# Designing an antibody Fv against a GerMN domain-containing protein

The target was a GerMN domain-containing protein from Caudoviricetes.

Target sequence: MIKLENTIKVFVPVTNNDGVKVDLNPEIKAALTVIGGATTYSARGNWVDDNKLYTDNINVIQFNTMDFNKDTTRVISDLVHSIFIKAEQLAVSVEINGVLYILESTEDIKELF

Starting Fv, numbered sequentially along each chain: VH: DVQLKQSGPGLVQPSQSLSITCTVSGFKNPTLGPHWVRQSPGKGLEWLGVIRKRSITYYNAAFISRLTISKDNSKSQVFFKMNSLQANDTGIYYCGRELGASTIVYWGQGTSVTVSS VL: DIQMTQTTSSLSASLGDRVTISCRASQDIYKSLNWYQQKPDGTVKLLIYYKFFQASGVPSRFSGSGSGTDYSLTISNLEQEDIATYFCQQGQSRPLTFGGGTKLEIK

Here is the predicted structure of the unmutated complex.
């Protein structure tokens, strides 16, 4: 029996803010090479601004790990960085062990681990 | 596919207020991420502030006492108002759309502002 | 606040040259550095973001490099249309800050 005590969920938009599909497969592959596996499922994000409902389609990538070694934290940080840049996101959500972190800049990535 | 169009006066009297409207098009959430930056002969490019969703704003501390940034999502507009202008506020004022990572990808055409002495 | 320094304020070069414009941050900015081109008419374009990614439509002769506090923009095979002022900008923390600019002229 193998016990993977840590859960990391990375919330990845399907498209950028212009509706263009985002390809993060290289970054996901790099993370999987280190971590070994993940479960991905579709979800819908919702939020309200100025009394208007906004929705986004997202993929949730769930990684399960034994620990937060330097290689694991590096590949997750690189994936989050690429969401900001390639998906052109103003904020990125990451859940670690049931706690949701909303990163509002790339500066916040350093505080994540 | 993004356009940022600026409107506003070019000549302002000392101690008066400056108002600029930035109209943003081509996005699902056209008013998210608009930054304001000015260029002056004495200080070069200066970041002034940004507005986020729920009208959460971040201001440069040097301007916070006289600067208001607001938006109207129904009109796809972001509003810039700066009070108490002086001669050293003369410059070109830009709005700009961030596409993530504090990177301003799309810039308005600029509004040239002269504060007469 | 993070200060951005471009020590070279103007630069003259010949067509076809390779030029390098330097930018230094007052503290580590972790590759969060952008380069902008401002044409004489005042229009501003993003050239390079996050150190080395080219913006859409930017010619391959523009490249970025550096790490930590020291960053550079290289323009190879200089062309007439490259007459502009070049600004670096850090995106690591608010307030966003810009270098003083480097005006490029072609002789």
């Amino acid at each position: 029996m193998i016990k993977l005590e840590n859960t990391i969920k990375v919330f990845v938009p399907v498209t950028n803010n212009d509706g263009v599909k985002v390809d993060l497969n290289p970054e996901i592959k790099a993370a999987l090479t280190v971590i070994g596996g993940a479960t991905t499922y579709s979800a819908r994000g919702n939020w309200v601004d100025d009394n208007k409902l906004y929705t986004d389609n997202i993929n949730v990538i769930q990684f399960n790990t034994m620990d937060f070694n330097k290689d694991t934290t590096r590949v997750i940080s690189d994936l989050v960085h690429s969401i900001f840049i390639k998906a052109e996101q103003l904020a990125v959500s990451v859940e670690i062990n049931g706690v949701l972190y909303i990163l509002e800049s790339t500066e916040d990535i350093k505080e994540l681990f | 596919d993004v356009q940022l169009k600026q409107s506003g006066p070019g000549l302002v009297q000392p101690s008066q207020s400056l108002s600029i409207t930035c109209t943003v098009s081509g996005f699902k959430n056209p008013t998210l991420g608009p930054h304001w930056v000015r260029q002056s002969p004495g200080k070069g490019l200066e970041w002034l502030g940004v507005i986020r969703k729920r009208s959460i704003t971040y201001y440069n501390a040097a301007f916070i006492s006289r600067l208001t940034i607001s938006k109207d999502n129904s009109k796809s507009q972001v509003f810039f108002k700066m009070n108490s202008l002086q001669a050293n506020d003369t410059g070109i004022y830009y709005c700009g759309r961030e596409l993530g990572a504090s990177t301003i990808v799309y810039w308005g055409q600029g509004t040239s502002v002269t504060v007469s002495s | 606040d993070i200060q951005m320094t471009q020590t070279t304020s103007s630069l003259s070069a010949s067509l076809g040259d390779r030029v390098t414009i330097s930018c230094r941050a007052s503290q580590d900015i972790y590759k969060s550095l952008n380069w902008y081109q401002q044409k004489p008419d005042g229009t501003v374009k993003l050239l390079i973001y996050y150190k080395f990614f080219q913006a859409s439509g930017v010619p391959s002769r523009f490249s970025g490099s550096g790490s930590g506090t020291d960053y550079s923009l290289t323009i190879s095979n200089l062309e007439q249309e490259d007459i502009a002022t070049y600004f670096c900008q850090q995106g690591q923390s608010r307030p966003l800050t810009f270098g003083g600019g480097t005006k490029l002229e072609i002789k």

No experimental measurements were used, so every structure and binding effect here is a computational prediction.

## The CDR-H1, CDR-H2 and CDR-L1 loops

The first variant changed VH F to N at position 27 and N to I at position 29, and its predicted binding was worse than that of the starting Fv, which remained the working design. In CDR-H1, F27 had packed on target N17, and N29 on target Y54. The variant could not be placed reliably on the target, so its contacts were unknown.

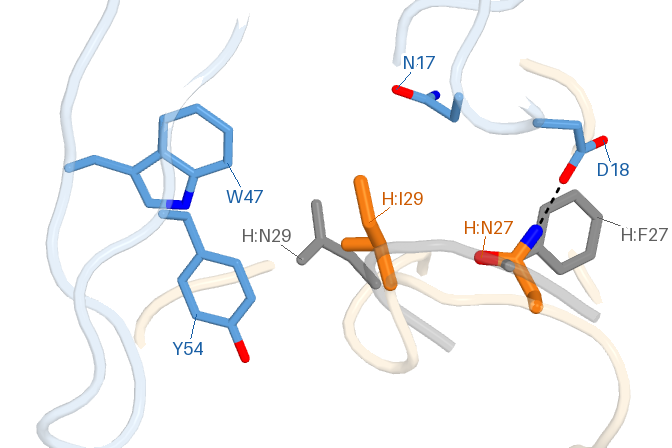
VH F to N at position 27 and N to I at position 29 near target N17, D18, W47 and Y54, with old side chains gray, new ones orange and target residues blue. Here and below, any dashes link polar atoms that lie close in one sampled model; some don't hold up in repeat predictions, and the text doesn't count them.

Changing VH G to N at position 33, R to K at position 54 and S to Y at position 55 was a predicted downgrade. VH G33 had grazed target L90, while R54 hydrogen-bonded to target D49 through backbone and S55 lay just within reach of it. Larger side chains at 33 and 55 may have fitted poorly, but no dependable pose emerged to show it.

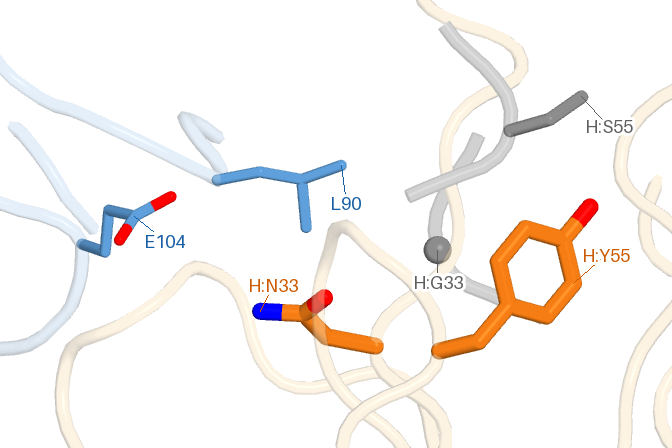
VH G to N at position 33 and S to Y at position 55, with target L90 and E104.

VL Y to W at position 30, with Y to D at position 49, probably impaired modelled binding. Y30 in CDR-L1 had rested on target K110, and framework Y49 on target I85. A carboxylate would be a poor partner for isoleucine, although the variant's placement was too uncertain to confirm that explanation.

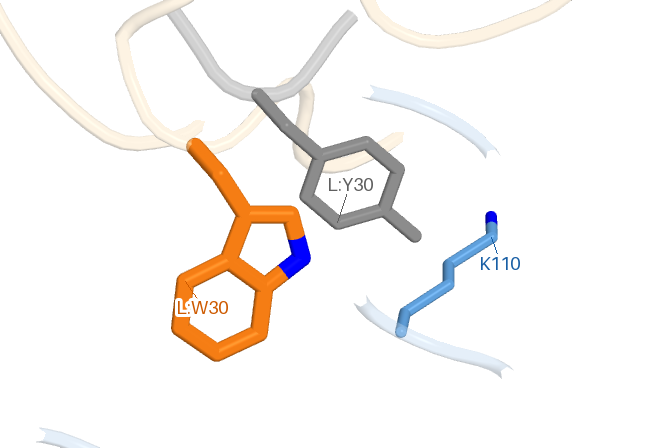
VL Y to W at position 30, with target K110.

## The CDR3 loops and their neighbors

Against the working design, VH I to R at position 56 with VL Q to F at position 92 won by a wide margin on predicted binding. In CDR-H2, I56 had made no steady contact, whereas R56 formed a salt bridge with target E104. In CDR-L3, Q92 had packed only on target E107. F92 covered target T106, E107 and K110 and made a backbone hydrogen bond with E107, to which VL S93 now also bonded. An aromatic ring can lie against the hydrocarbon stems of charged residues, so packing and charge pairing may both have helped. Both mutations were carried forward.

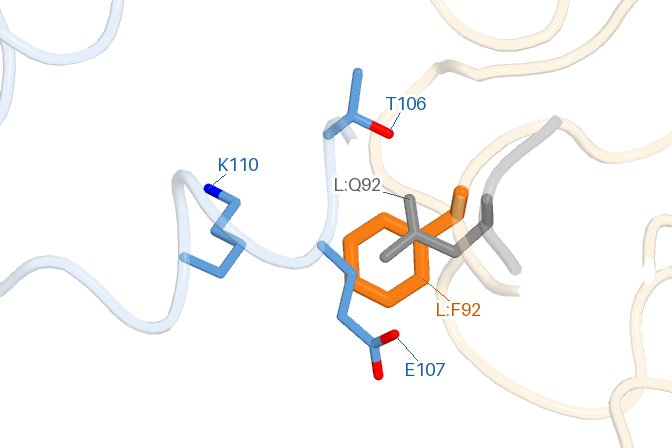
VL Q to F at position 92, with target T106, E107 and K110.

Carrying VH L to Q at position 99 and VL R to S at position 94, the modelled complex appeared far less stable. VH L99 had packed on target E88, and VL R94 had brushed target E104 and S105. Losing a nonpolar surface or a positive charge near glutamate could have been costly, but the new arrangement was unresolved.

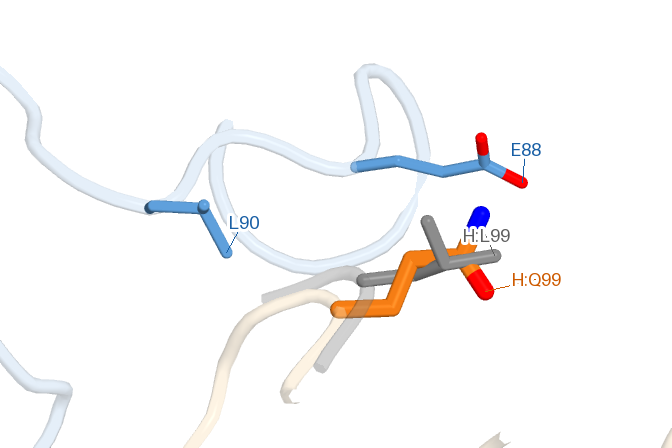
VH L to Q at position 99, with target E88 and L90.

With VH G to V at position 33, K to L at position 53 and A to L at position 101, predicted binding improved. V33 packed on target L90, where glycine had no steady contact. L101 extended alanine's contact with target I85 to F84 and S105. L53 gave up lysine's packing on target W47 and only skimmed D49, A91 and E104.

Nearby, VH R52 traded packing on target L90 for a hydrogen bond to its backbone, and gained packing and a salt bridge with target E104. VH Y58 lost its hydrogen bond to target E104, and VH K71 a salt bridge with target D50. Better coverage of nonpolar surface plausibly outweighed these losses, and all three mutations were kept.

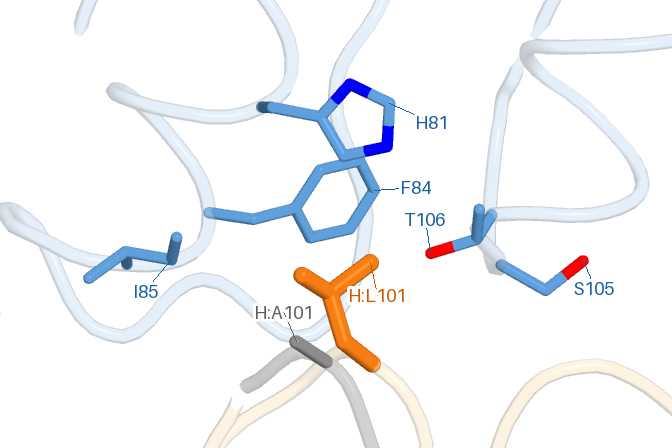
VH A to L at position 101, with target H81, F84, I85, S105 and T106.

## Around the target's helices and acidic loops

Computed binding for VL Y to H at position 50, with S to Y at position 93, fell far below that of the working design. VL H50 preserved tyrosine's hydrogen bond and packing with target H81 but no longer packed on target I85. VL Y93 hardly reached target E107, to which serine had hydrogen-bonded. Either the shorter ring or the displaced hydroxyl could have mattered.

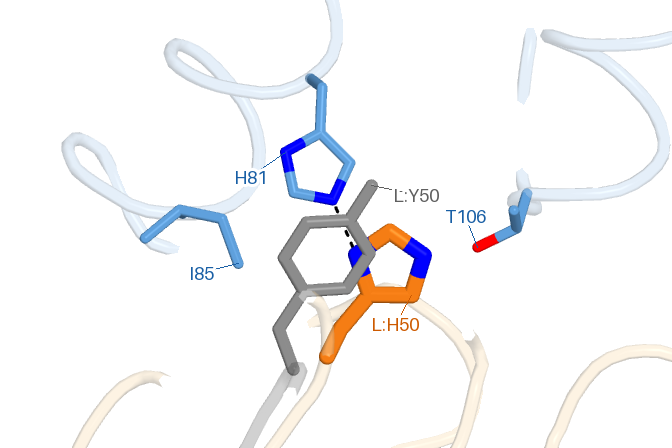
VL Y to H at position 50, with target H81, I85 and T106.

VH R to S at position 52, with VL F to K at position 92, amounted to a large predicted downgrade. No trustworthy pose was found. Serine presumably could not replace the reach of VH R52 to target E104 and the L90 backbone, and lysine put a positive charge where the VL F92 ring had lain on target K110.

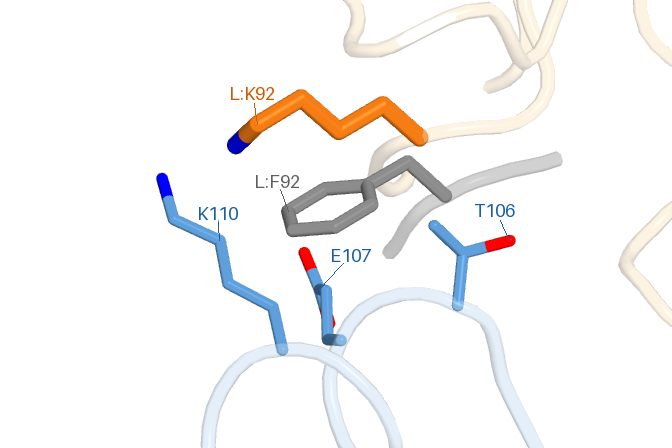
VL F to K at position 92, with target T106, E107 and K110.

VH L to E at position 53, with VL Y to R at position 49, was a probable wash in the predictions and was not kept. VH E53 packed on target D49, which leucine had only skimmed, but brought a like charge close to target E104. VL R49 replaced packing on target I85 with glancing contacts to I85 and E88. Meanwhile, VL S32 gained packing on target T106, and VL F92 regained its backbone bond to target E107. Gains and losses may have cancelled.

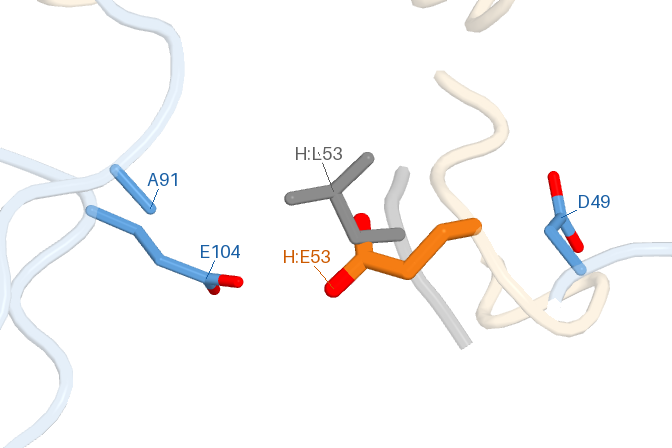
VH L to E at position 53, with target D49, A91 and E104.

Against the working design, VH S to T at position 55 with VL F to S at position 92 lost on predicted binding. VH T55 turned a marginal contact with target D49 into a backbone hydrogen bond. VL S92, however, only grazed target S105 and E107. The new bond apparently did not make up for the ring's broad packing.

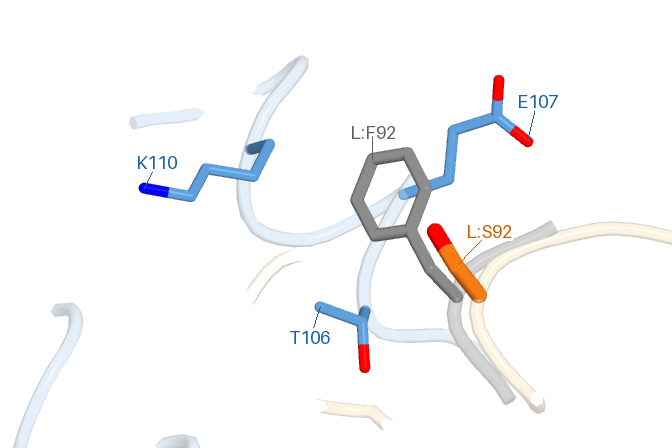
VL F to S at position 92, with target T106, E107 and K110.

Carrying VH R to G at position 54, VL Y to R at position 50 and VL F to I at position 92, the modelled complex appeared much less stable. VH G54 kept the backbone bond to target D49, showing that this bond needed no arginine side chain. VL R50 still packed on target H81 but lost that hydrogen bond and the I85 contact. VL I92 covered target T106 and E107 without reaching K110, and VL S93 lost its bond to E107. Nonpolar character alone seemed insufficient at VL 92, though the other mutations confounded the comparison.

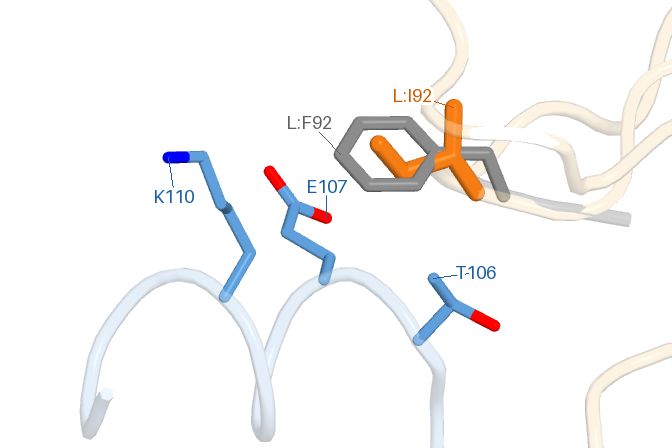
VL F to I at position 92, with target T106, E107 and K110.

## CDR-H1 and CDR-H3

With VH T to M at position 31 and L to Q at position 101, predicted binding suffered greatly. M31 packed on target W47 alone, where threonine had lightly touched W47, D49, Y54 and L90. Q101 kept target I85 and packed on and hydrogen-bonded to T106, but left F84 and S105. VH R52 and Y58 gained hydrogen bonds to target E104, while VL S32 and F92 lost contacts with target T106, and VL S93 its bond to E107. The new polar contacts seemingly could not repay these losses.

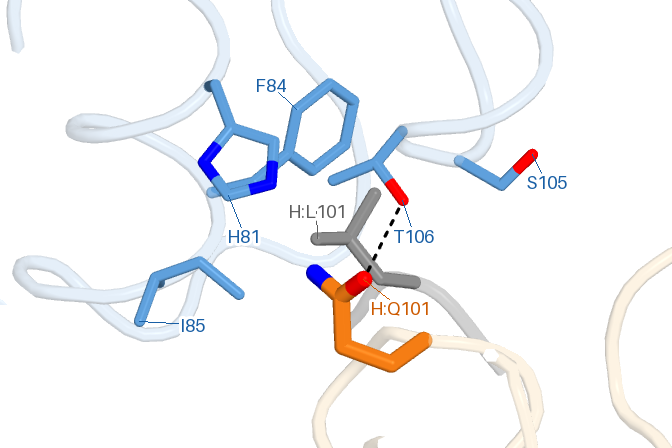
VH L to Q at position 101, with target H81, F84, I85, S105 and T106.

Computed binding for VH T to P at position 31, with G to S at position 100, was better than that of the working design. P31 firmed up threonine's light contacts into packing on target W47, D49 and Y54. G100 had only brushed target Q89 and L90, whereas S100 bonded to the target F84 backbone and packed on F84 and E88. VH P30 gained packing on target N17 and L90, and the VL F92 backbone bond to target E107 reappeared. Proline suits aromatic surfaces, and both mutations may have stiffened their loops. Both were carried forward.

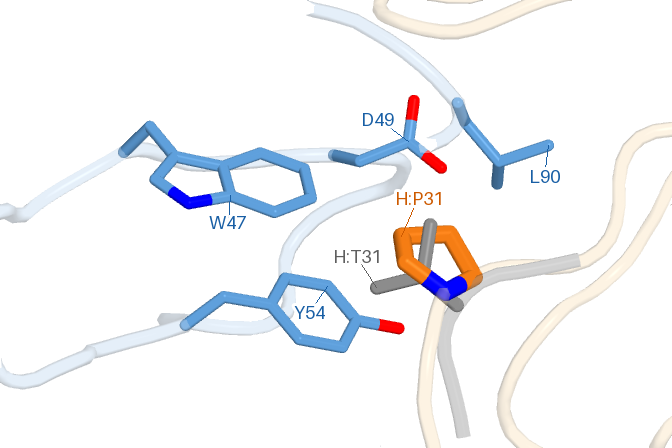
VH T to P at position 31, with target W47, D49, Y54 and L90.

Changing VH P to A at position 31, S to D at position 100 and L to M at position 101 was a steep predicted downgrade. The variant had no reliable pose. Alanine offered less surface for target W47 and Y54, aspartate may have been repelled by target E88, and flexible methionine may have fitted target F84 and I85 less snugly than leucine.

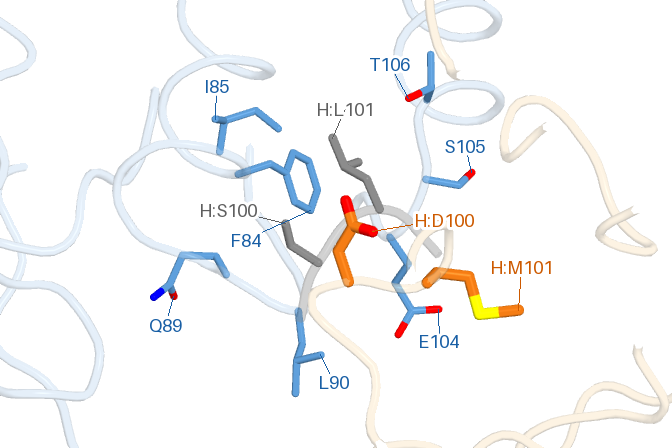
VH L to M at position 101 and S to D at position 100, laid onto the earlier design's pose, with target F84, I85, Q89, L90, E104, S105 and T106.

## Around target L90, E104 and S105

VH R to Y at position 52, VH Y to F at position 58 and VL Y to F at position 30 together gave a probable wash in modelled binding and were not retained. VH Y52 could not form arginine's salt bridge, but it packed on target E104 and bonded to the backbones of both L90 and E104. VH F58 lost a faint contact with target E104. VL F30 still packed on target K110, although VL S93 lost its bond to E107. Reach and hydrogen bonding thus seemed able to substitute for charge at VH 52.

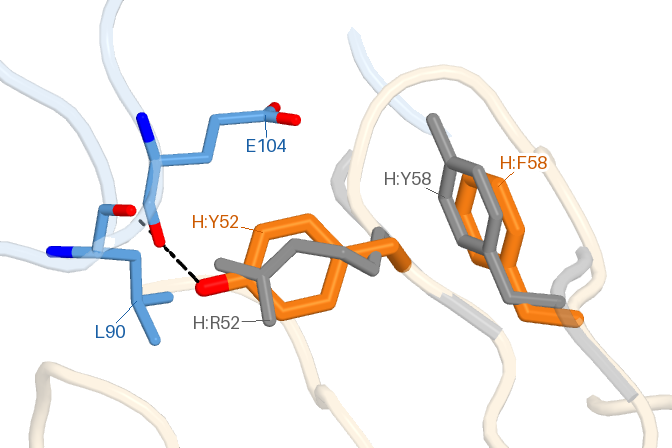
VH R to Y at position 52 and Y to F at position 58, with target L90 and E104.

Against the working design, VH R to G at position 52, VL Y to L at position 49 and VL F to P at position 53 lost on predicted binding. VH G52 abandoned target L90 and E104 and merely grazed D49. VH R56 also lost its salt bridge, and VH P30 its packing on target L90. VL L49 scarcely reached target I85, and VL P53 lost it altogether. VL S32 gained packing on target T106, and VL S93 swapped its bond to E107 for packing. Shorter side chains had apparently left two patches underfilled.

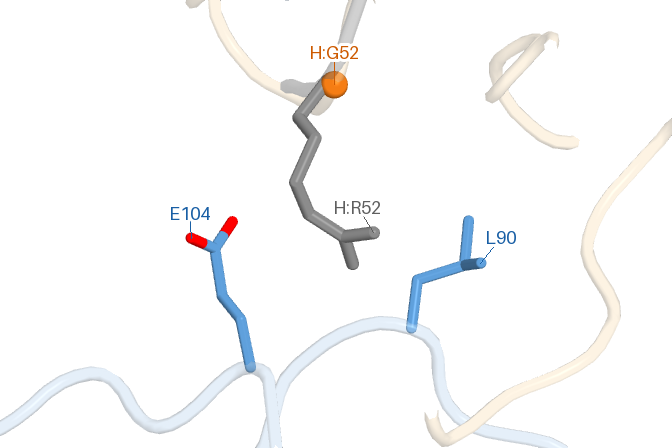
VH R to G at position 52, with target L90 and E104.

Carrying VH V to I at position 33 and E to I at position 98, the modelled complex appeared far less stable. Both original residues had packed on target L90. Two isoleucines may have crowded that space, but the pose was too uncertain to tell.

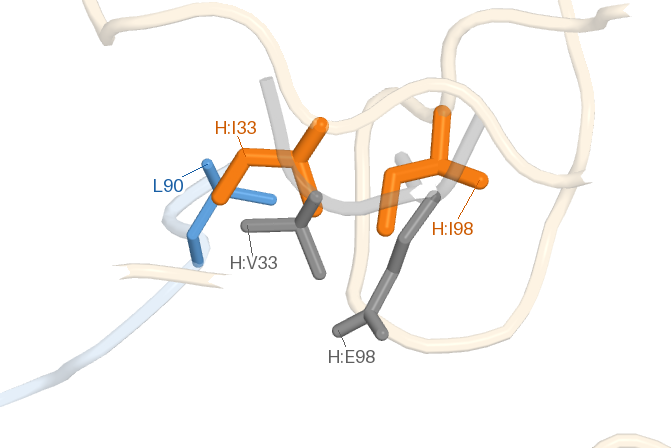
VH E to I at position 98 and V to I at position 33, with target L90.

With VH S to N at position 102 and VL K to Y at position 31, predicted binding improved, and both mutations were kept. Neither original residue had a steady contact. VH N102 just reached target S105, and VL Y31 made no steady contact. VH P30 lost packing on target L90, VH S100 lost packing on E88, and VL F92 lost its backbone bond to E107. The contacts did not explain the gain.

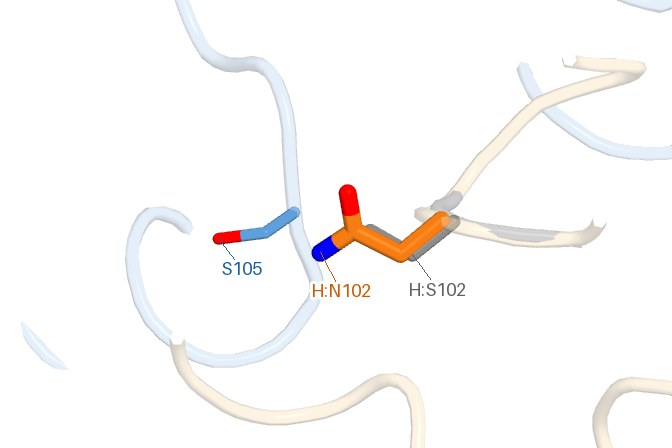
VH S to N at position 102, with target S105.

## What the target wanted from a binder

That variant was the best overall, with a confidently modelled interface and predicted binding far better than at the start. It carried the new residues VH P31, V33, L53, R56, S100, L101 and N102, and VL Y31 and F92.

Final sequence: VH: DVQLKQSGPGLVQPSQSLSITCTVSGFKNPPLVPHWVRQSPGKGLEWLGVIRLRSRTYYNAAFISRLTISKDNSKSQVFFKMNSLQANDTGIYYCGRELSLNTIVYWGQGTSVTVSS VL: DIQMTQTTSSLSASLGDRVTISCRASQDIYYSLNWYQQKPDGTVKLLIYYKFFQASGVPSRFSGSGSGTDYSLTISNLEQEDIATYFCQQGFSRPLTFGGGTKLEIK

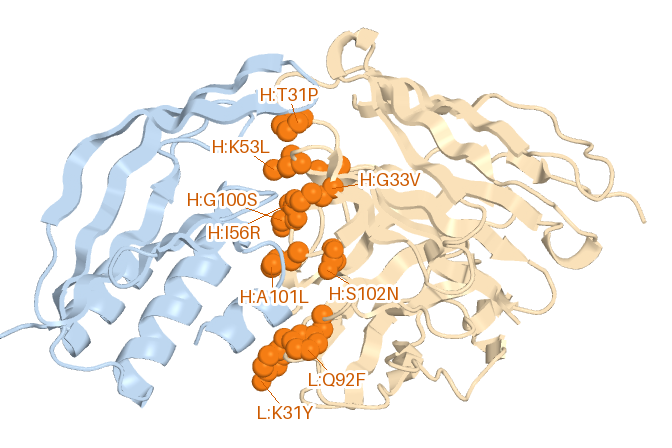
The whole final complex, with the target pale blue, the binder pale orange and side chains that differ from the start as orange spheres.

Because mutations came in groups, preferences at single positions were inferences. On the target's helices, the predictions favored broad nonpolar coverage: leucine at VH 101 against F84 and I85, aromatic rings at VL 49, 50 and 53 around I85, and phenylalanine at VL 92 across T106, E107 and K110. Serines at VH 100 and VL 93 supplied short-range hydrogen bonds.

Around target L90 and E104, they favored valine at VH 33, the existing glutamate at VH 98, arginine at VH 56 and a long hydrogen-bond donor, arginine or tyrosine, at VH 52. Proline at VH 31 suited target W47 and Y54, while VH R54, K71 and N73 held target D49 through polar contacts.

The predictions generally disfavored shortening VH 52, replacing the rings at VL 50 and 92, making VH 99 or 101 polar, and adding bulk beyond valine at VH 33. An extra hydrogen bond did not appear to compensate for lost packing.